Designing an antibody against a DUF1971 protein

How can an antibody grip a surface where lysines, arginine and glutamates lie among aromatic rings and prolines? Nonpolar groups favor burial, but a charge taken out of water needs a partner. This is the problem posed by a DUF1971 domain-containing protein from Alphaproteobacteria, approached here with an antibody Fv. Every structure and binding effect described is a computer prediction rather than a measurement.

Target sequence: MLNTFPNNLVRYSETSVFNEDTVPEGLQRNHKTKPGVWAKAVVTRGSIDYILEDTPEDVLRVDAGNFALIEPEVPHHVRVTGEVTFQLEFYRAQNT

Starting Fv: VH: QVQLVQSGAEVKKPGASVKVSCKASGYTFLDHTLHWVRQAPGQRLEWMGDIDIELPVIGYNQKFKGRVTITRDTSASTAYMELSSLRSEDTAVYYCARDEDGYLDSWGQGTLVTVSS VL: DIVMTQSPLSLPVTPGEPASISCRSRQSLVSPIGDNVLAWYLQKPGQSPQLLIYKASNRASGVPDRFSGSGSGTDFTLKISRVEAEDVGVYYCFQDYLFPGTFGGGTKLEIK

The predicted pose of the binder on its target:
């Protein structure tokens, strides 16, 4: 993680809810958000692995009731190994 | 070669809606966010919103407060911008542009929308 | 909205002479990883905008090396070392780091 979640972030969108069959391919391979775009991968059933491309051995398992923080410009991917339900929430910084 | 080809010029009356298309080629459509930007005569460029094509996820400039709708058709490699409740000040050239890592590296040719009574 | 202020608004230049365009942002455009998230676009007469500079100082593909960008934080400069006739148009700075994305007011470069 590059930083703490800035206090000027505003949620502007979210994905549909994904399961193990509907997870977009782009999330499961080297992916990053553009500058200024933050996300939370919010798990409600099962788990995902959140993996940073620079430190692939440091797997963050995210279980139901928890989330992974996706920081801008950080290469990562999501790995799904079983049944899961999760959704991405998207945030941008607002002028203060 | 990356290309963004937009639909043709339109003349609309106040209160109508317009839907502008942007057909992409020369790259993987799902891999890039597209932006919509407009320019009224003699005015600066104005950012309207963007769409992450694959997810999808859409961000709108709140200045347009519910009048703008951005969509896409992945099977046609085409994005759309619809602006409703048109006013004369909506007369502008409307552009789509491809996002490459936070920067707009390819632009459509522009679509003139004229709103007149 | 982040106000992006450009100066000058109009810039008449003799061919072969240098040109310098200023852009100021009310808030810092430095990302957490240290990048200056600011781009420069040129809109030639009758054309769509084209990307010139990204991350404040990097030339986009195909952009001649007479164009250079500099600056950091809130103050940015675009320089053209020797203006050519083809450089005529309106130059815009743009940020899409802080929501919503905003353009500067533009600088019209003209041959005098």

Numbering runs sequentially along each chain. Each round makes replacements in the incumbent, the best design so far, and is judged against it.

Heavy-chain L55 rests against target T15, L27 and F90, while heavy-chain D101 and light-chain D96 form salt bridges with target K32 and K34, respectively. What follows from heavy-chain L to D at position 55 and D to R at position 101, with light-chain D to N at position 96? Predicted affinity decreases sharply, and the starting design remains the incumbent. The variant cannot be placed reliably on the target. Putting a charge in a nonpolar patch and removing acids from beside lysines could each be responsible.

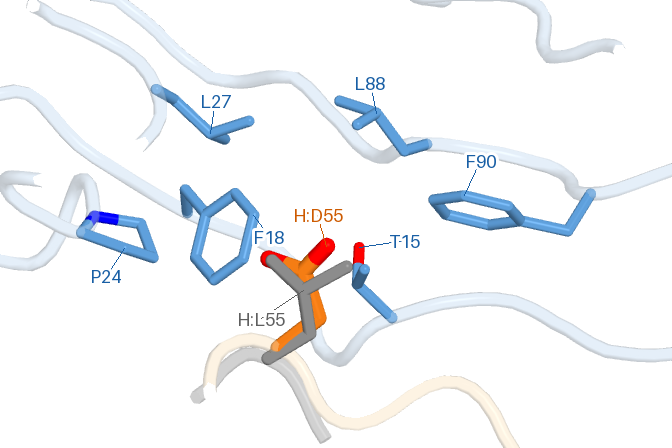
Heavy-chain L to D at position 55, overlaid on the earlier pose near target T15, L27 and F90, with the old side chain gray, the new one orange and target residues blue. In every panel, a dashed line is a polar contact in that particular model; the text counts only contacts that most of the models share.

Heavy-chain I58 grazes target Y12 and S13, and heavy-chain G102 grazes target K34 and P35. How do I to R at position 58 and G to A at position 102 fare? The pair ranks lower and is dropped. R58 makes a backbone hydrogen bond to target S13, and A102 meets target P35. However, heavy-chain H35 and V57 lose target K34 and Y12, and light-chain F99 loses its backbone bond to target A93, which may outweigh the gains.

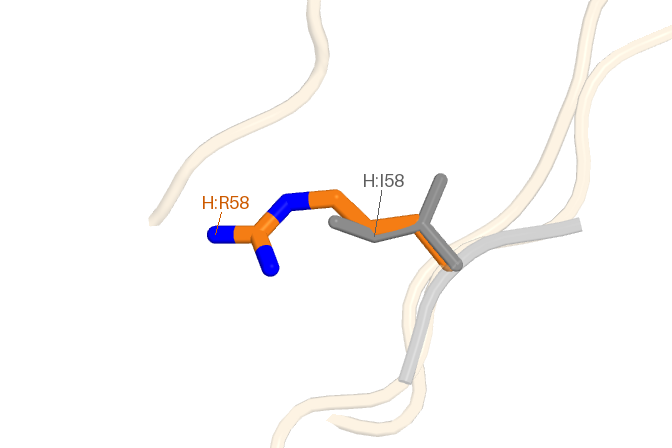
Heavy-chain I to R at position 58, with no target residue near enough to draw.

Light-chain S31 hydrogen-bonds to target E73, and light-chain Y97 lies against target P35 and G36. What about S to K at position 31 with Y to F at position 97? This is predicted to impair binding greatly, so the incumbent stays. K31 forms a salt bridge with target E73, but light-chain I33 loses that residue, and both F97 and light-chain V37 are out of contact with target P35. A new charge pair apparently cannot offset the lost packing.

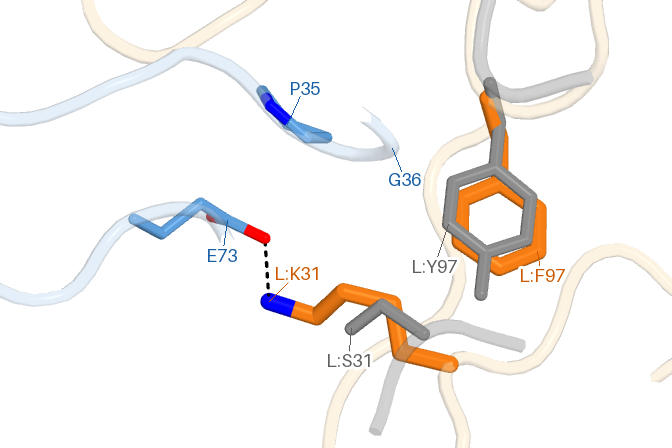
Light-chain Y to F at position 97 and S to K at position 31, with target P35, G36 and E73.

Heavy-chain L55 covers the patch around target F90, heavy-chain D101 pairs with target K32, and light-chain Q27 hydrogen-bonds to target N95. What happens with heavy-chain L to V at position 55 and D to Q at position 101, plus light-chain Q to T at position 27? The variant ranks far lower and is discarded. No dependable binding geometry emerges. Valine has less reach than leucine and glutamine cannot form a salt bridge, though neither effect is isolated.

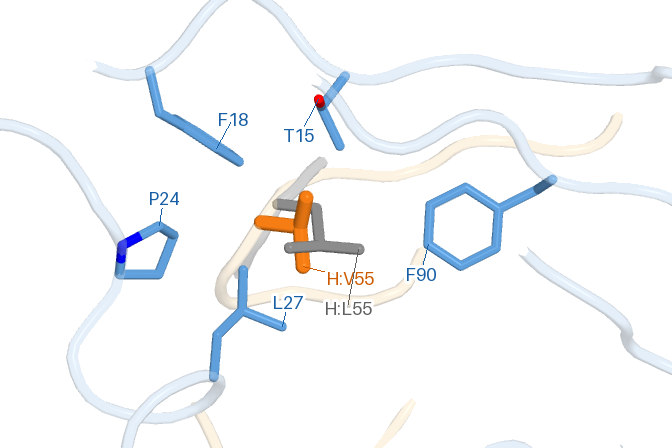
Heavy-chain L to V at position 55, with target T15, F18, P24, L27 and F90.

Heavy-chain G102 skims target K34 and P35, while light-chain F99 leans on target R92 and bonds backbone to backbone with target A93. What do G to F at position 102 and F to Y at position 99 bring? Predicted affinity decreases, and neither is kept. F102 spreads across target K32 through P35, but Y99 loses the A93 bond, and heavy-chain V57 and light-chain Q27 let go of target Y12 and N95. The added bulk may shift the fit.

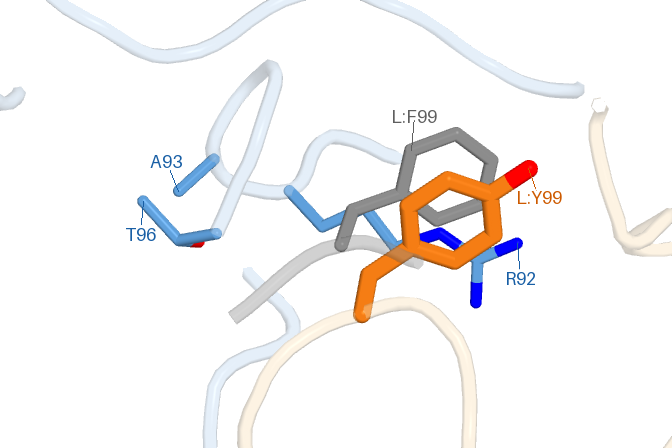
Light-chain F to Y at position 99, with target R92, A93 and T96.

Light-chain P32 has no lasting hold on the target, and light-chain F99 contacts target R92 and A93. How does the design respond to P to M at position 32 and F to L at position 99? Together they are predicted to improve binding greatly, and this becomes the incumbent. M32 reaches target W38 and P72, L99 fits against target Y12 and R92, and light-chain D96 gains a backbone bond to target R92. The new nonpolar packing probably outweighs several losses, including the A93 bond and heavy-chain D50's salt bridge with target R92. The credit cannot be divided between the replacements.

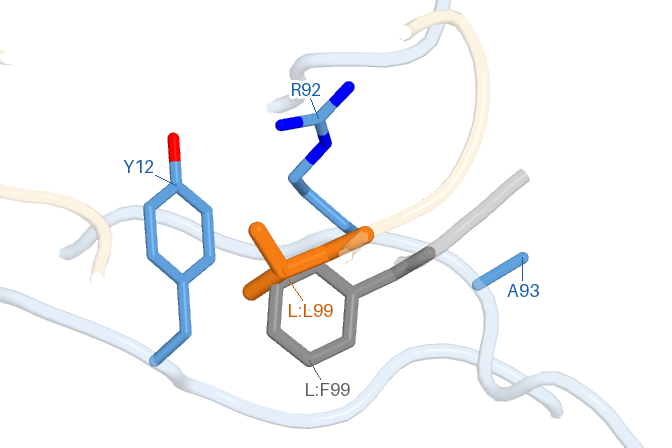
Light-chain F to L at position 99, with target Y12, R92 and A93.

Heavy-chain G59 brushes target Y12, light-chain S31 bonds to target E73, and light-chain D96 engages target K34 and R92. What comes of heavy-chain G to D at position 59, with light-chain S to K at position 31 and D to N at position 96? The result ranks far below the incumbent, which stays. Its placement is too uncertain to read contacts from. Removing an acid beside target K34 is one plausible cause, but all these replacements alter charge.

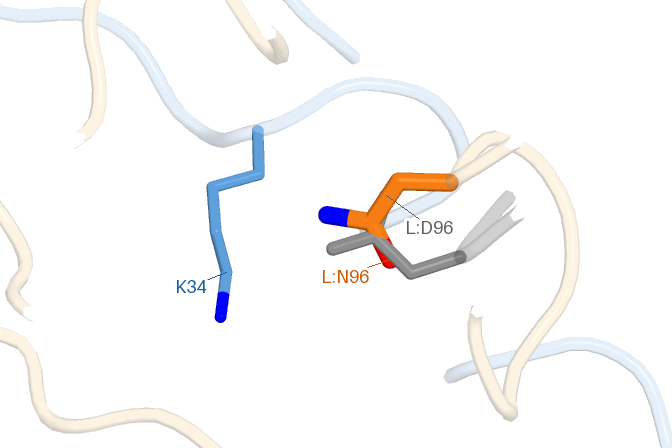
Light-chain D to N at position 96, with target K34.

Heavy-chain E54 touches target P24 and hydrogen-bonds to the backbone of target E25 and G26, while light-chain L99 contacts target Y12 and R92. What is the effect of E to F at position 54 and L to Y at position 99? Predicted affinity decreases steeply, and the pair is set aside. F54 lies along target P24, G26 and L27 but cannot supply glutamate's hydrogen bonds. Y99 regains the backbone bond to target A93 yet loses Y12, and light-chain M32 leaves target P72. Either replacement could account for the decline.

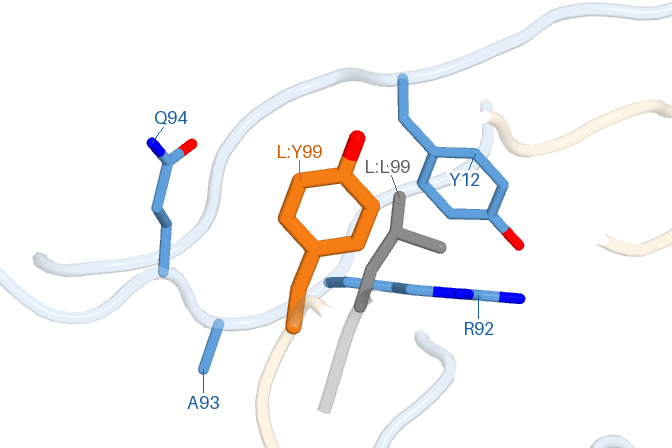
Light-chain L to Y at position 99, with target Y12, R92, A93 and Q94.

Light-chain I33 sits against target E73, and light-chain L99 against target Y12 and R92. Where do I to R at position 33 and L to E at position 99 lead? They are predicted to impair binding severely and are not retained. R33 touches target E73 without forming a salt bridge. E99 does form one with target R92, but gives up Y12. The cost of shedding water from these charges may exceed what they recover.

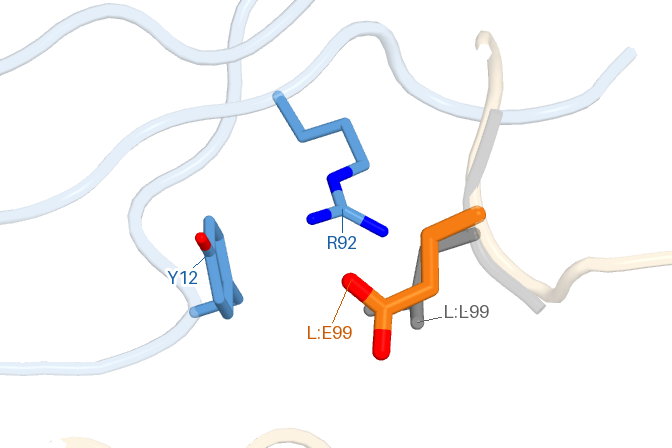
Light-chain L to E at position 99, with target Y12 and R92.

Heavy-chain T33 makes no consistent target contact, and light-chain Y97 touches target P35 and G36. How do T to H at position 33 and Y to L at position 97 compare? The variant ranks higher and takes over as incumbent. H33 settles against target K34, and heavy-chain H35 recovers its hydrogen bond to that lysine. L97 gives up target G36 but keeps P35, unlike the earlier phenylalanine. A snugger fit around target K34 and P35 may explain the joint gain.

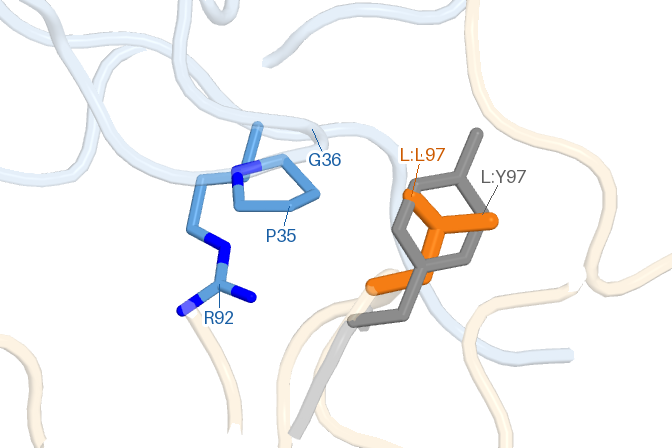
Light-chain Y to L at position 97, with target P35, G36 and R92.

Heavy-chain P56 skirts target E14 and T15, light-chain I33 touches target E73, and light-chain G101 has no regular partner. What results from heavy-chain P to V at position 56, with light-chain I to L at position 33 and G to A at position 101? Predicted affinity increases, and all three are carried forward. V56 only grazes target E14, L33 keeps target E73, and A101 stays clear. Heavy-chain H35 loses target K34, and heavy-chain L55 and V57 lose target T15. These contacts do not explain the improvement.

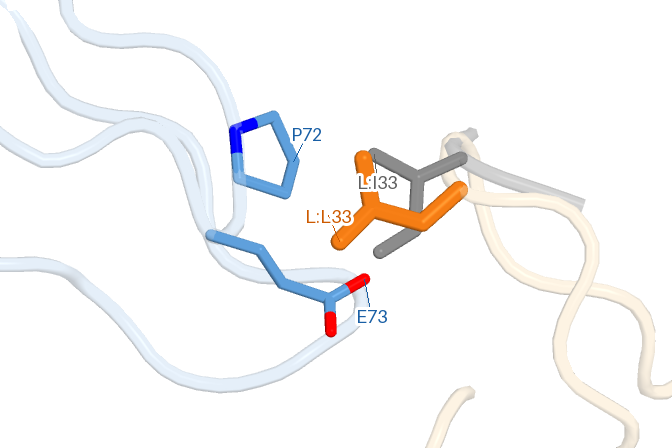
Light-chain I to L at position 33, with target P72 and E73.

Light-chain D96 now forms salt bridges with target K34 and R92, and light-chain L98 lies against target A93 and N95. What happens with D to N at position 96 and L to H at position 98? The design ranks much lower, leaving the incumbent in place. N96 hydrogen-bonds to target R92 and H98 to target N95, but the salt bridges vanish, as do the bonds from light-chain R26 and Q27 to target T96. Neutral hydrogen bonds seem a poor substitute for this charge pairing, although N96 is not tested alone.

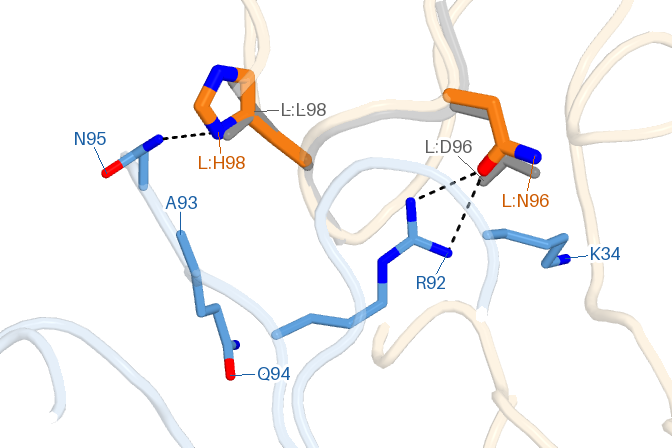
Light-chain D to N at position 96 and L to H at position 98, with target K34, R92, A93, Q94 and N95.

Heavy-chain V57 contacts target Y12 and F90, light-chain L33 meets target E73, and light-chain P100 makes a backbone bond to target N95. What about heavy-chain V to Y at position 57, with light-chain L to Y at position 33 and P to W at position 100? Predicted affinity is about unchanged, and the incumbent is retained. Y57 touches target S13 and F90, Y33 adds packing and a hydrogen bond at target P72, and W100 reaches target Y12. The N95 backbone bond goes, as do heavy-chain L55's contact with target L27 and light-chain S31's bond to target E73. Gains and losses appear to cancel.

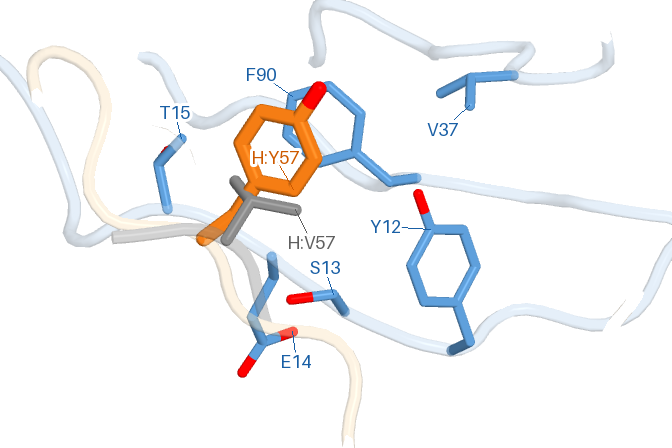
Heavy-chain V to Y at position 57, with target Y12, S13, E14, T15, V37 and F90.

Heavy-chain G59 and G102 just reach target Y12 and K34, respectively. Light-chain L99 contacts target Y12 and R92, with backbone bonds to target A93 and N95. What follows from heavy-chain G to Y at position 59 and G to N at position 102, plus light-chain L to Y at position 99? The set is predicted to impair binding strongly and is dropped. Y59 meets target Y12 and R92, and N102 meets target K34 and P35. Y99 reaches target Q94 but loses Y12 and N95, and other light-chain bonds to target N95 and T96 break. Crowding may dislodge the target's tail.

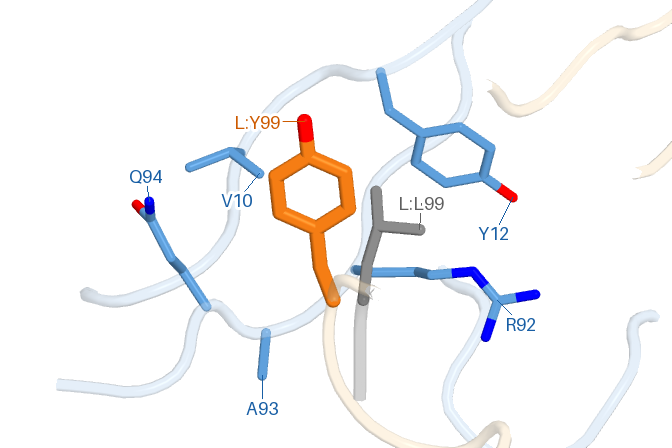
Light-chain L to Y at position 99, with target V10, Y12, R92, A93 and Q94.

Heavy-chain D99 pairs with target K34, light-chain L98 rests on target A93 and N95, and light-chain L99 holds target Y12, R92 and the tail's backbone. How do heavy-chain D to Y at position 99, light-chain L to G at position 98 and light-chain L to F at position 99 fare? Predicted affinity decreases, so the incumbent stands. Y99 touches target K34 without balancing its charge, G98 loses contact, and F99 keeps only target R92. The bonds to target T96 also disappear, suggesting a looser hold on both the lysine and the tail.

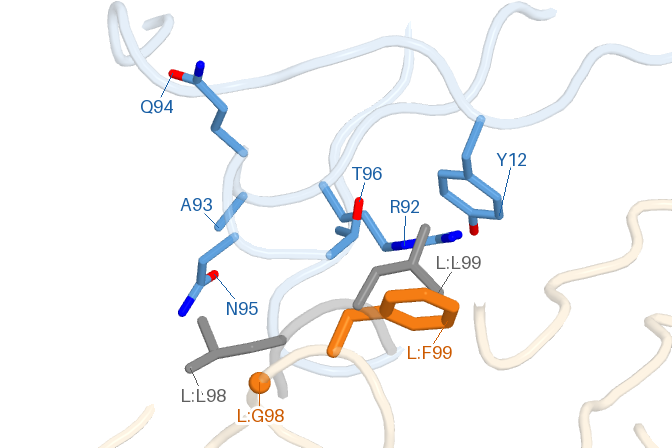
Light-chain L to F at position 99 and L to G at position 98, with target Y12 and R92 through T96.

The best design overall comes from round eleven. It ranks far above the start and has a confidently predicted interface. Its new residues are heavy-chain H33 and V56, and light-chain M32, L33, L97, L99 and A101.

Final Fv: VH: QVQLVQSGAEVKKPGASVKVSCKASGYTFLDHHLHWVRQAPGQRLEWMGDIDIELVVIGYNQKFKGRVTITRDTSASTAYMELSSLRSEDTAVYYCARDEDGYLDSWGQGTLVTVSS VL: DIVMTQSPLSLPVTPGEPASISCRSRQSLVSMLGDNVLAWYLQKPGQSPQLLIYKASNRASGVPDRFSGSGSGTDFTLKISRVEAEDVGVYYCFQDLLLPATFGGGTKLEIK

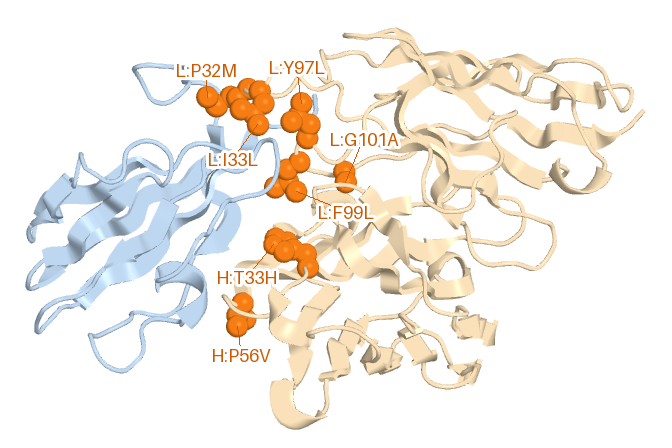
The whole final complex, with the target pale blue, the binder pale orange and side chains that differ from the start as orange spheres.

What does this target want from a binder? Since replacements always come in groups, the lessons are inferences. The predictions favor acids facing its basic residues: heavy-chain D50 and D99 and light-chain D96 around target K34, with D96 also serving target R92, and heavy-chain D101 at target K32.

They also favor aliphatic side chains on its nonpolar surfaces: heavy-chain L55 and V57 around target F90, light-chain M32 at target W38 and P72, light-chain L97 at target P35, and light-chain L99 at target Y12 and R92. Hydrogen bonds complete the fit, from heavy-chain E54 to target G26, light-chain S31 to target E73, and the light-chain loops to the target's tail at A93, N95 and T96.

The predictions argue against removing those acids, putting a ring or an acid at light-chain position 99, adding positive charge at light-chain positions 31 or 33, or enlarging heavy-chain G59 or G102. They favor a new contact mainly when the surrounding salt bridges and packing survive it.